# Shaping a nanobody's interface with TonB

The starting design is a 113-residue nanobody aimed at protein TonB from Catalinimonas alkaloidigena.

Target sequence: MPEPVGGKAAFGNYLSKTLTYPKLARKEKIQGRVFVEFIVEKDGSLTNARIVKGIGGGCDEEALKAINASSPWIPGKHEGTLTRVRMIIPITFTL

Starting design: QVQLQESGGGLVQPGGSLRLSCAASGTTVSTSNLGWYRQAPGKERELVASILPSGPTYYAESVEGRFTISRDNVKNTLYLQMNSLKPEDTAMYYCRDFTSKSWGQGTQVTVSS

The predicted pose of the binder on its target:
């Protein structure tokens, strides 16, 4: 399975430093998980990033930008061979 | 506009070493997700190594222990130190800035006796 470079801990730190809680979402007290779908290509690049389930308030756009800027990921393997993998990752917004 | 210029390739004997450089402009090496790719004739392009601004690195299994990615923030340059080179390392090597999705023009590394 693909992983972000540096593993889950580094990705979590990246998100905490990169995500900006949108002013509208903070004002309206919008919280939750934004689910982002993307493909990790055989070369570690990310393609076809899109929101599968959002929470609005600008959070969806922030999550999408953060995922796109997180390249590269460690490519997936199937039986030893690099393969394209579709991922769905939750991005959590909590006040 | 982001521009990346690789240098340092050449012909080297098996077991030898080379240091590739990628001079960057239009982007800041210290804050960018950067990496080295290679493509041998008839093969797909392969991610060789990457480095995040926060420090974490990745290396392909085929090069781990032999290659070291690093950067010089003053010179705004990304490096790949390649030691214990093998004929299978022969390829065109490309620098990539993942943020801008920019590529360099490549530098050829040929490992042959």
């Amino acid at each position: 399975m693909p992983e972000p470079v540096g593993g889950k801990a580094a990705f979590g730190n990246y998100l905490s430093k990169t995500l900006t809680y949108p002013k509208l979402a903070r004002k309206e007290k919008i919280q939750g998980r934004v689910f982002v779908e993307f493909i990790v290509e055989k070369d570690g690049s990310l393609t076809n990033a899109r929101i599968v389930k959002g929470i609005g308030g600008g959070c969806d756009e922030e999550a999408l930008k953060a995922i796109n800027a997180s390249s590269p990921w460690i490519p997936g393997k199937h039986e030893g061979t690099l393969t394209r993998v579709r991922m769905i990752i939750p991005i959590t917004f909590t006040l | 506009q982001v521009q990346l210029q690789e240098s340092g390739g050449g012909l080297v004997q098996p077991g030898g070493s080379l240091r590739l450089s990628c001079a960057a402009s239009g982007t800041t090496v210290s804050t960018s997700n950067l990496g080295w790719y290679r493509q041998a004739p008839g093969k797909e392009r392969e991610l060789v190594a990457s480095i995040l601004p926060s420090g974490p690195t990745y290396y392909a299994e085929s090069v781990e222990g032999r290659f070291t990615i690093s950067r010089d923030n003053v010179k705004n340059t990304l490096y790949l130190q390649m030691n214990s080179l093998k004929p299978e390392d022969t390829a065109m090597y490309y620098c990539r800035d993942f943020t801008s999705k920019s590529w360099g023009q490549g530098t050829q590394v040929t490992v042959s006796s």

Numbering is sequential along each chain, not by an antibody scheme. All structures and binding changes here are computed predictions, not experimental observations.

The nanobody sits mostly against target loops. In CDR1, N33 hydrogen-bonds to the backbone of target A69 and S71. In CDR2, L52 packs on target V5, P56 on target G6, and Y58 on target V5 and I74. CDR3's F98 rests on target S71 and P72. From the framework, Y37 hydrogen-bonds to the backbone of target D43, while E44 and E61 form salt bridges with target K42 and K77, respectively.

Each trial alters the current lead, the best binder design so far, which is initially the starting design.

## 1. L52V, P56D and Y58W

With L52V, P56D and Y58W, the binder is predicted to bind less tightly. The original residues cover target V5, G6 and I74, whereas the variant has no reliable placement. Shortening, added charge or added bulk could each disturb this nonpolar patch.

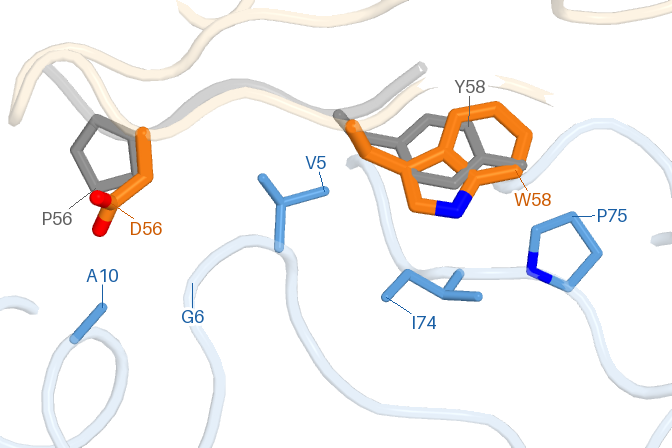
Y58W and P56D near target V5, G6 and I74, with old side chains gray, new ones orange and target residues blue. These views use one predicted model apiece and draw its polar contacts as dashes; the description keeps to bonds found in a majority of the models.

## 2. F98R

If F98R goes ahead, the current lead is expected to remain the better binder. The ring lying on target S71 and P72 becomes a flexible, charged chain, and the pose turns uncertain. Arginine probably suits the proline's nonpolar surface poorly.

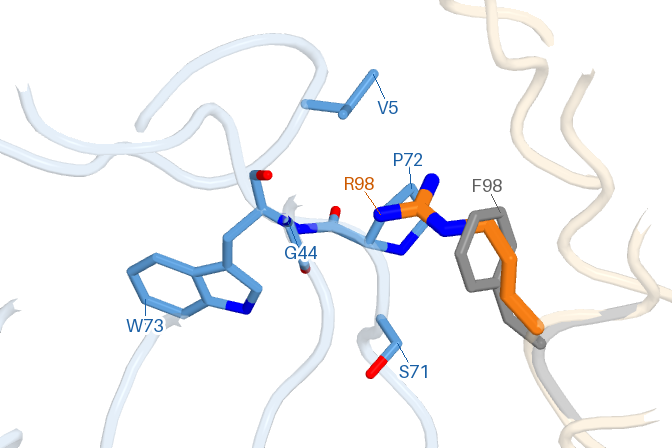
F98R, overlaid on the earlier pose, near target S71 and P72.

## 3. N33Q and S50R

According to the prediction, the N33Q and S50R variant binds worse than the current lead. No clear pose emerges. Glutamine may overreach asparagine's backbone partners, or arginine may crowd target V5 and P72, which serine only brushes.

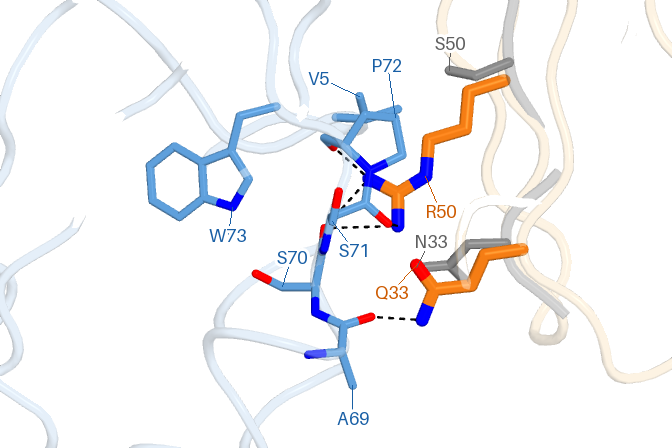
N33Q and S50R near target V5, A69, S71 and P72.

## 4. N33Y, Y58S and F98S

With N33Y, Y58S and F98S, modelled binding weakens. The variant cannot be placed reliably. It gives up a hydrogen-bonding amide and two packing rings at once, so no single loss can be blamed.

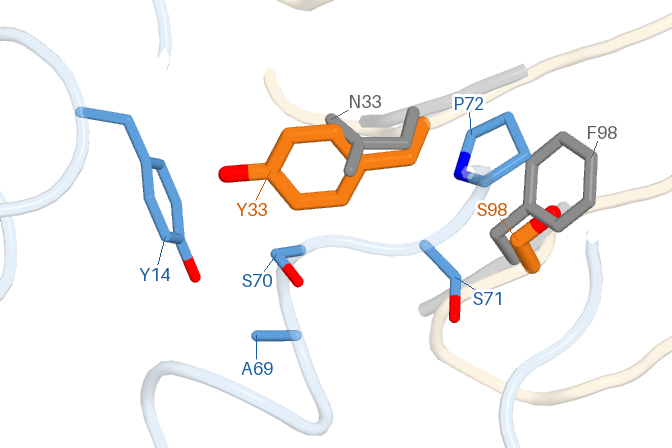
N33Y and F98S, overlaid on the earlier pose, near target A69, S71 and P72.

## 5. T57I

If T57I goes ahead, the current lead is predicted to be outperformed. Both threonine and isoleucine merely graze target V5, so the contacts do not explain the gain. T57I is carried forward.

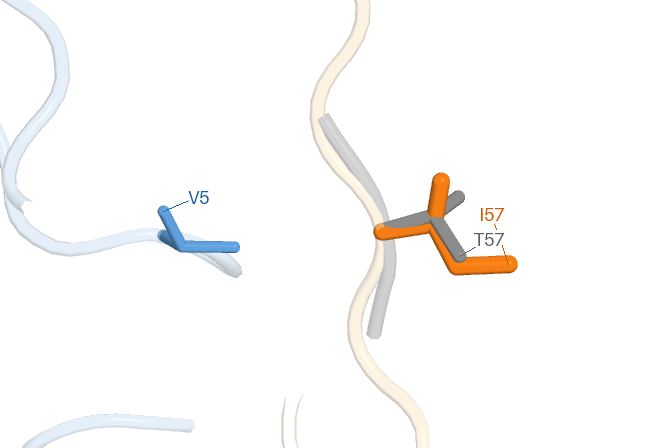
T57I beside target V5.

## 6. L52I, Y58T and R96K

According to the prediction, the L52I, Y58T and R96K variant binds far worse than the current lead. Its position is unresolved. Two β-branched residues may cover target V5 and I74 less well, though swapping R96, which skims target S45, could also matter.

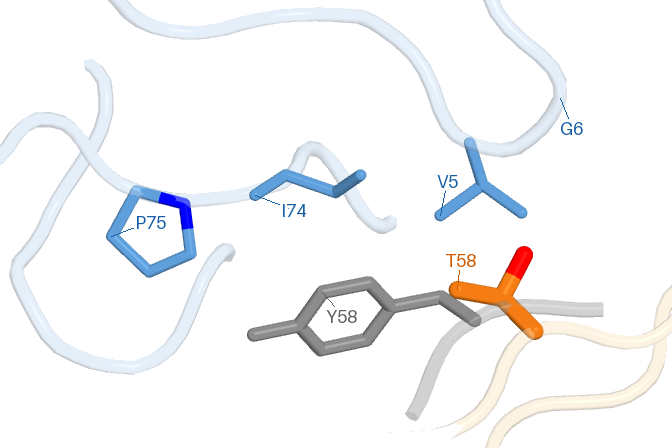
Y58T near target V5 and I74.

## 7. L52M, P56S and Y58H

With L52M, P56S and Y58H, the binder is predicted to bind more tightly. M52 keeps target V5 and also reaches target P72, plausibly because methionine is long and flexible. S56 keeps target V5 but releases G6, and H58 preserves ring packing on target V5 and I74. Binder R45 loses a salt bridge to target D43. The three changes are carried forward and share the credit.

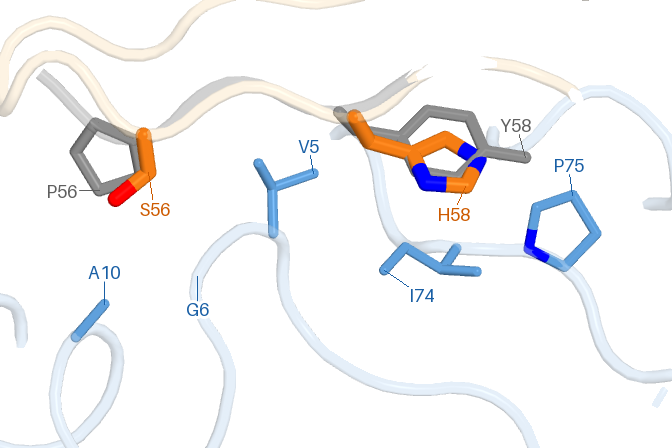
P56S and Y58H near target V5, G6 and I74.

## 8. N33F, S50G and I57M

If N33F, S50G and I57M go ahead, the current lead should remain by far the better predicted binder. The docking becomes uncertain. Positions 50 and 57 make only glancing contacts, so suspicion falls on phenylalanine, whose ring cannot replace N33's hydrogen bonds.

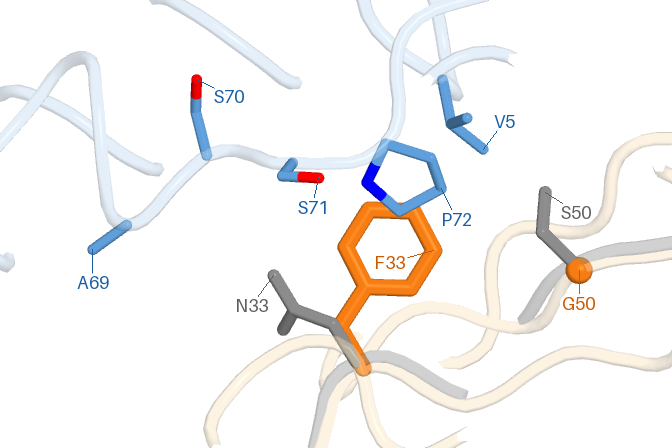
N33F and S50G, overlaid on the earlier pose, near target V5, A69, S71 and P72.

## 9. T28I

According to the prediction, the T28I variant binds about as well as the current lead. Neither residue at this CDR1 position touches the target consistently, which fits the neutral result. The lead is unchanged.

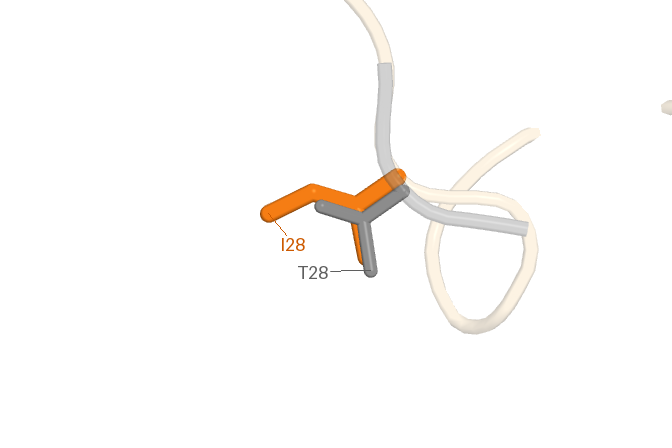
T28I, with no target residue close enough to draw.

## 10. N33V

With N33V, computed binding is much weaker. Valine's side chain cannot hydrogen-bond to the backbone of target A69 and S71, and no dependable pose remains. This lone change suggests that the amide anchors the interface.

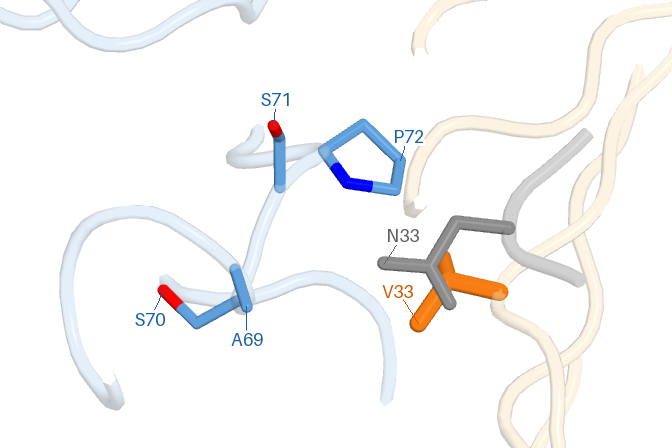
N33V near target A69 and S71.

## 11. F98M

If F98M goes ahead, the current lead is expected to stay far ahead. The placement becomes doubtful even though methionine is hydrophobic. Target S71 and P72 seem to favor a flat, rigid ring.

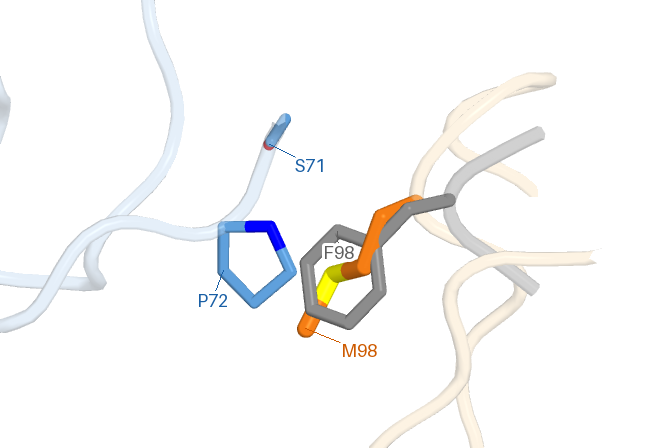
F98M near target S71 and P72.

## 12. I57A and H58K

According to the prediction, the I57A and H58K variant binds far worse than the current lead. It finds no convincing pose. Alanine removes the previously helpful isoleucine, and lysine replaces the ring on target V5 and I74 with a charged chain; either could be responsible.

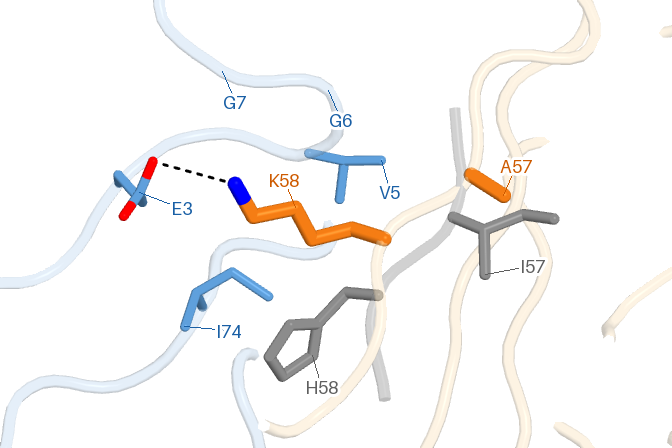
I57A and H58K near target V5, G6 and I74.

## 13. T28I and S50L

With T28I and S50L, the binder is predicted to bind much more tightly. Leucine packs on target V5 and P72, which serine hardly reaches, apparently filling a nonpolar gap. Elsewhere, L47 gains target P75, F98 gains target S45, and R96 forms a salt bridge with target D43, while H58 leaves target V5.

I28 still makes no steady contact and is neutral alone in trial 9, so S50L is the likely cause. Both changes are carried forward.

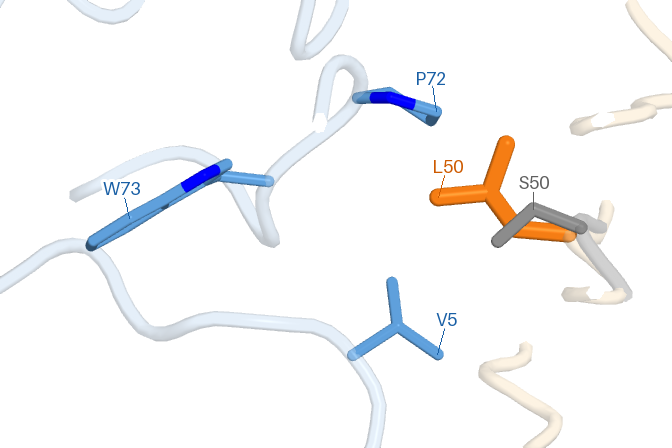
S50L near target V5, P72 and W73.

## 14. I57Y, R96G and F98N

If I57Y, R96G and F98N go ahead, the current lead is predicted to remain much the better binder. The pose is no longer trustworthy. Glycine cannot pair with target D43, and asparagine lacks the ring that covers target S45, S71 and P72. The part played by Y57, near target V5, is unclear.

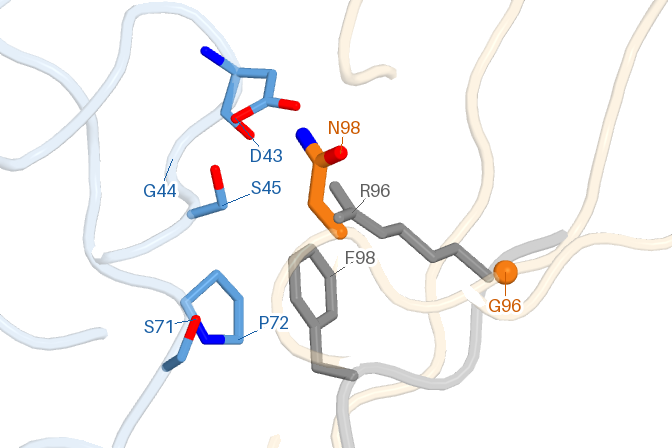
R96G and F98N, overlaid on the earlier pose, near target D43, S45, S71 and P72.

## 15. S56N, H58Y and F98A

According to the prediction, the S56N, H58Y and F98A variant binds worse than the current lead. N56 adds target G6, and Y58 adds target V5 and P75. However, A98 scarcely reaches target S71 and P72, M52 loses target P72, and R96's salt bridge breaks. These losses probably outweigh the added packing.

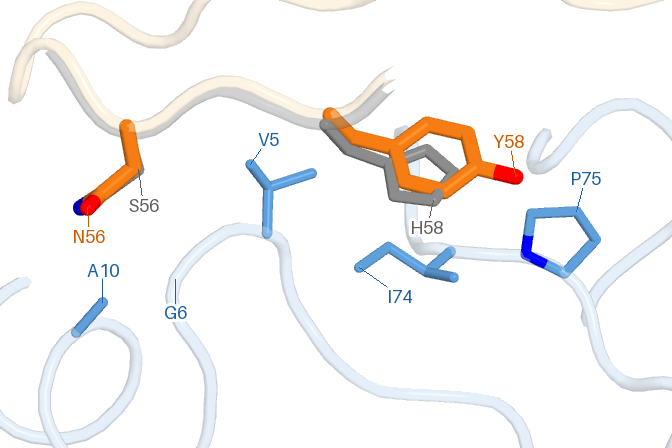
S56N and H58Y near target V5, G6, I74 and P75.

## 16. N33L

With N33L, modelled binding is far weaker. Leucine resembles asparagine in shape but offers no side-chain hydrogen bonds to target A69 and S71, and the binder has no clear placement. Matching size is apparently not enough.

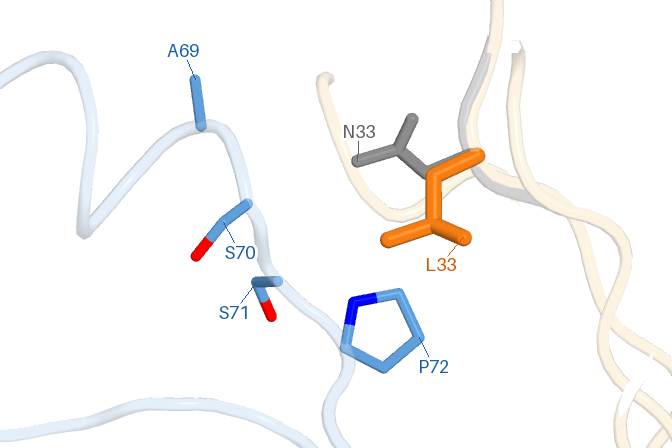
N33L, overlaid on the earlier pose, near target A69 and S71.

## 17. S56I

If S56I goes ahead, the current lead is expected to bind far better than the variant. Isoleucine keeps target V5 and adds G6, but L47 loses target P75 and L50 loses target V5. The branched side chain may push the binder out of its closer fit.

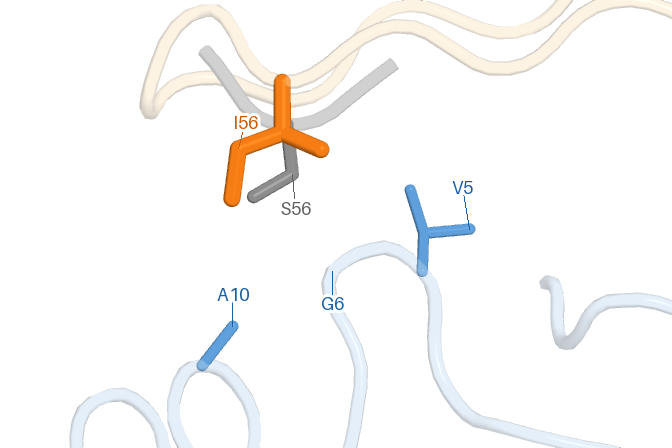
S56I near target V5, G6 and A10.

## The best design

The best design comes from trial 13 and carries T28I, S50L, L52M, P56S, T57I and Y58H. It is predicted to bind far better than the start, with a confidently modelled interface.

Final design: QVQLQESGGGLVQPGGSLRLSCAASGTIVSTSNLGWYRQAPGKERELVALIMPSGSIHYAESVEGRFTISRDNVKNTLYLQMNSLKPEDTAMYYCRDFTSKSWGQGTQVTVSS

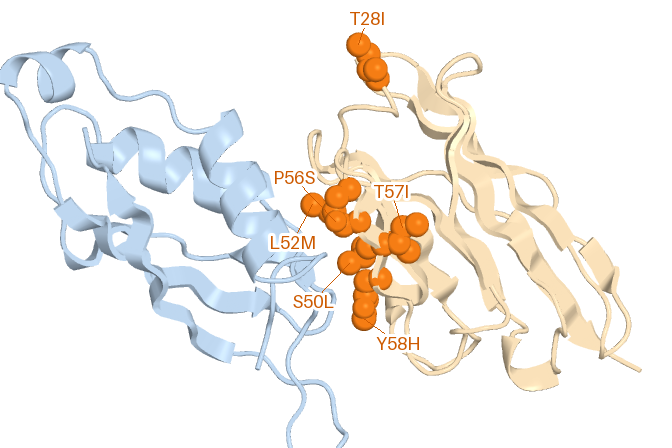
The final complex, with the target pale blue, the binder pale orange and side chains that differ from the start as orange spheres.

## What this target wants

The predictions favor asparagine at binder position 33, bonding to the backbone of target A69 and S71, and phenylalanine at 98, covering target S45, S71 and P72. Every variant replacing either fares worse.

They also favor nonpolar side chains against target V5 and P72, especially L50, joined by M52, with L47 on target P75. A small serine fits at 56, isoleucine helps at 57 for unclear reasons, and a ring at 58 appears to suit target I74.

Around this core, Y37 and R96 engage target D43, while E44 and E61 pair with target K42 and K77. These contacts seem worth keeping, though none is tested alone.

The predictions argue against hydrophobic replacements at 33, losing the ring at 98 and isoleucine at 56. Less certainly, they disfavor new charges on the CDR2 packing face.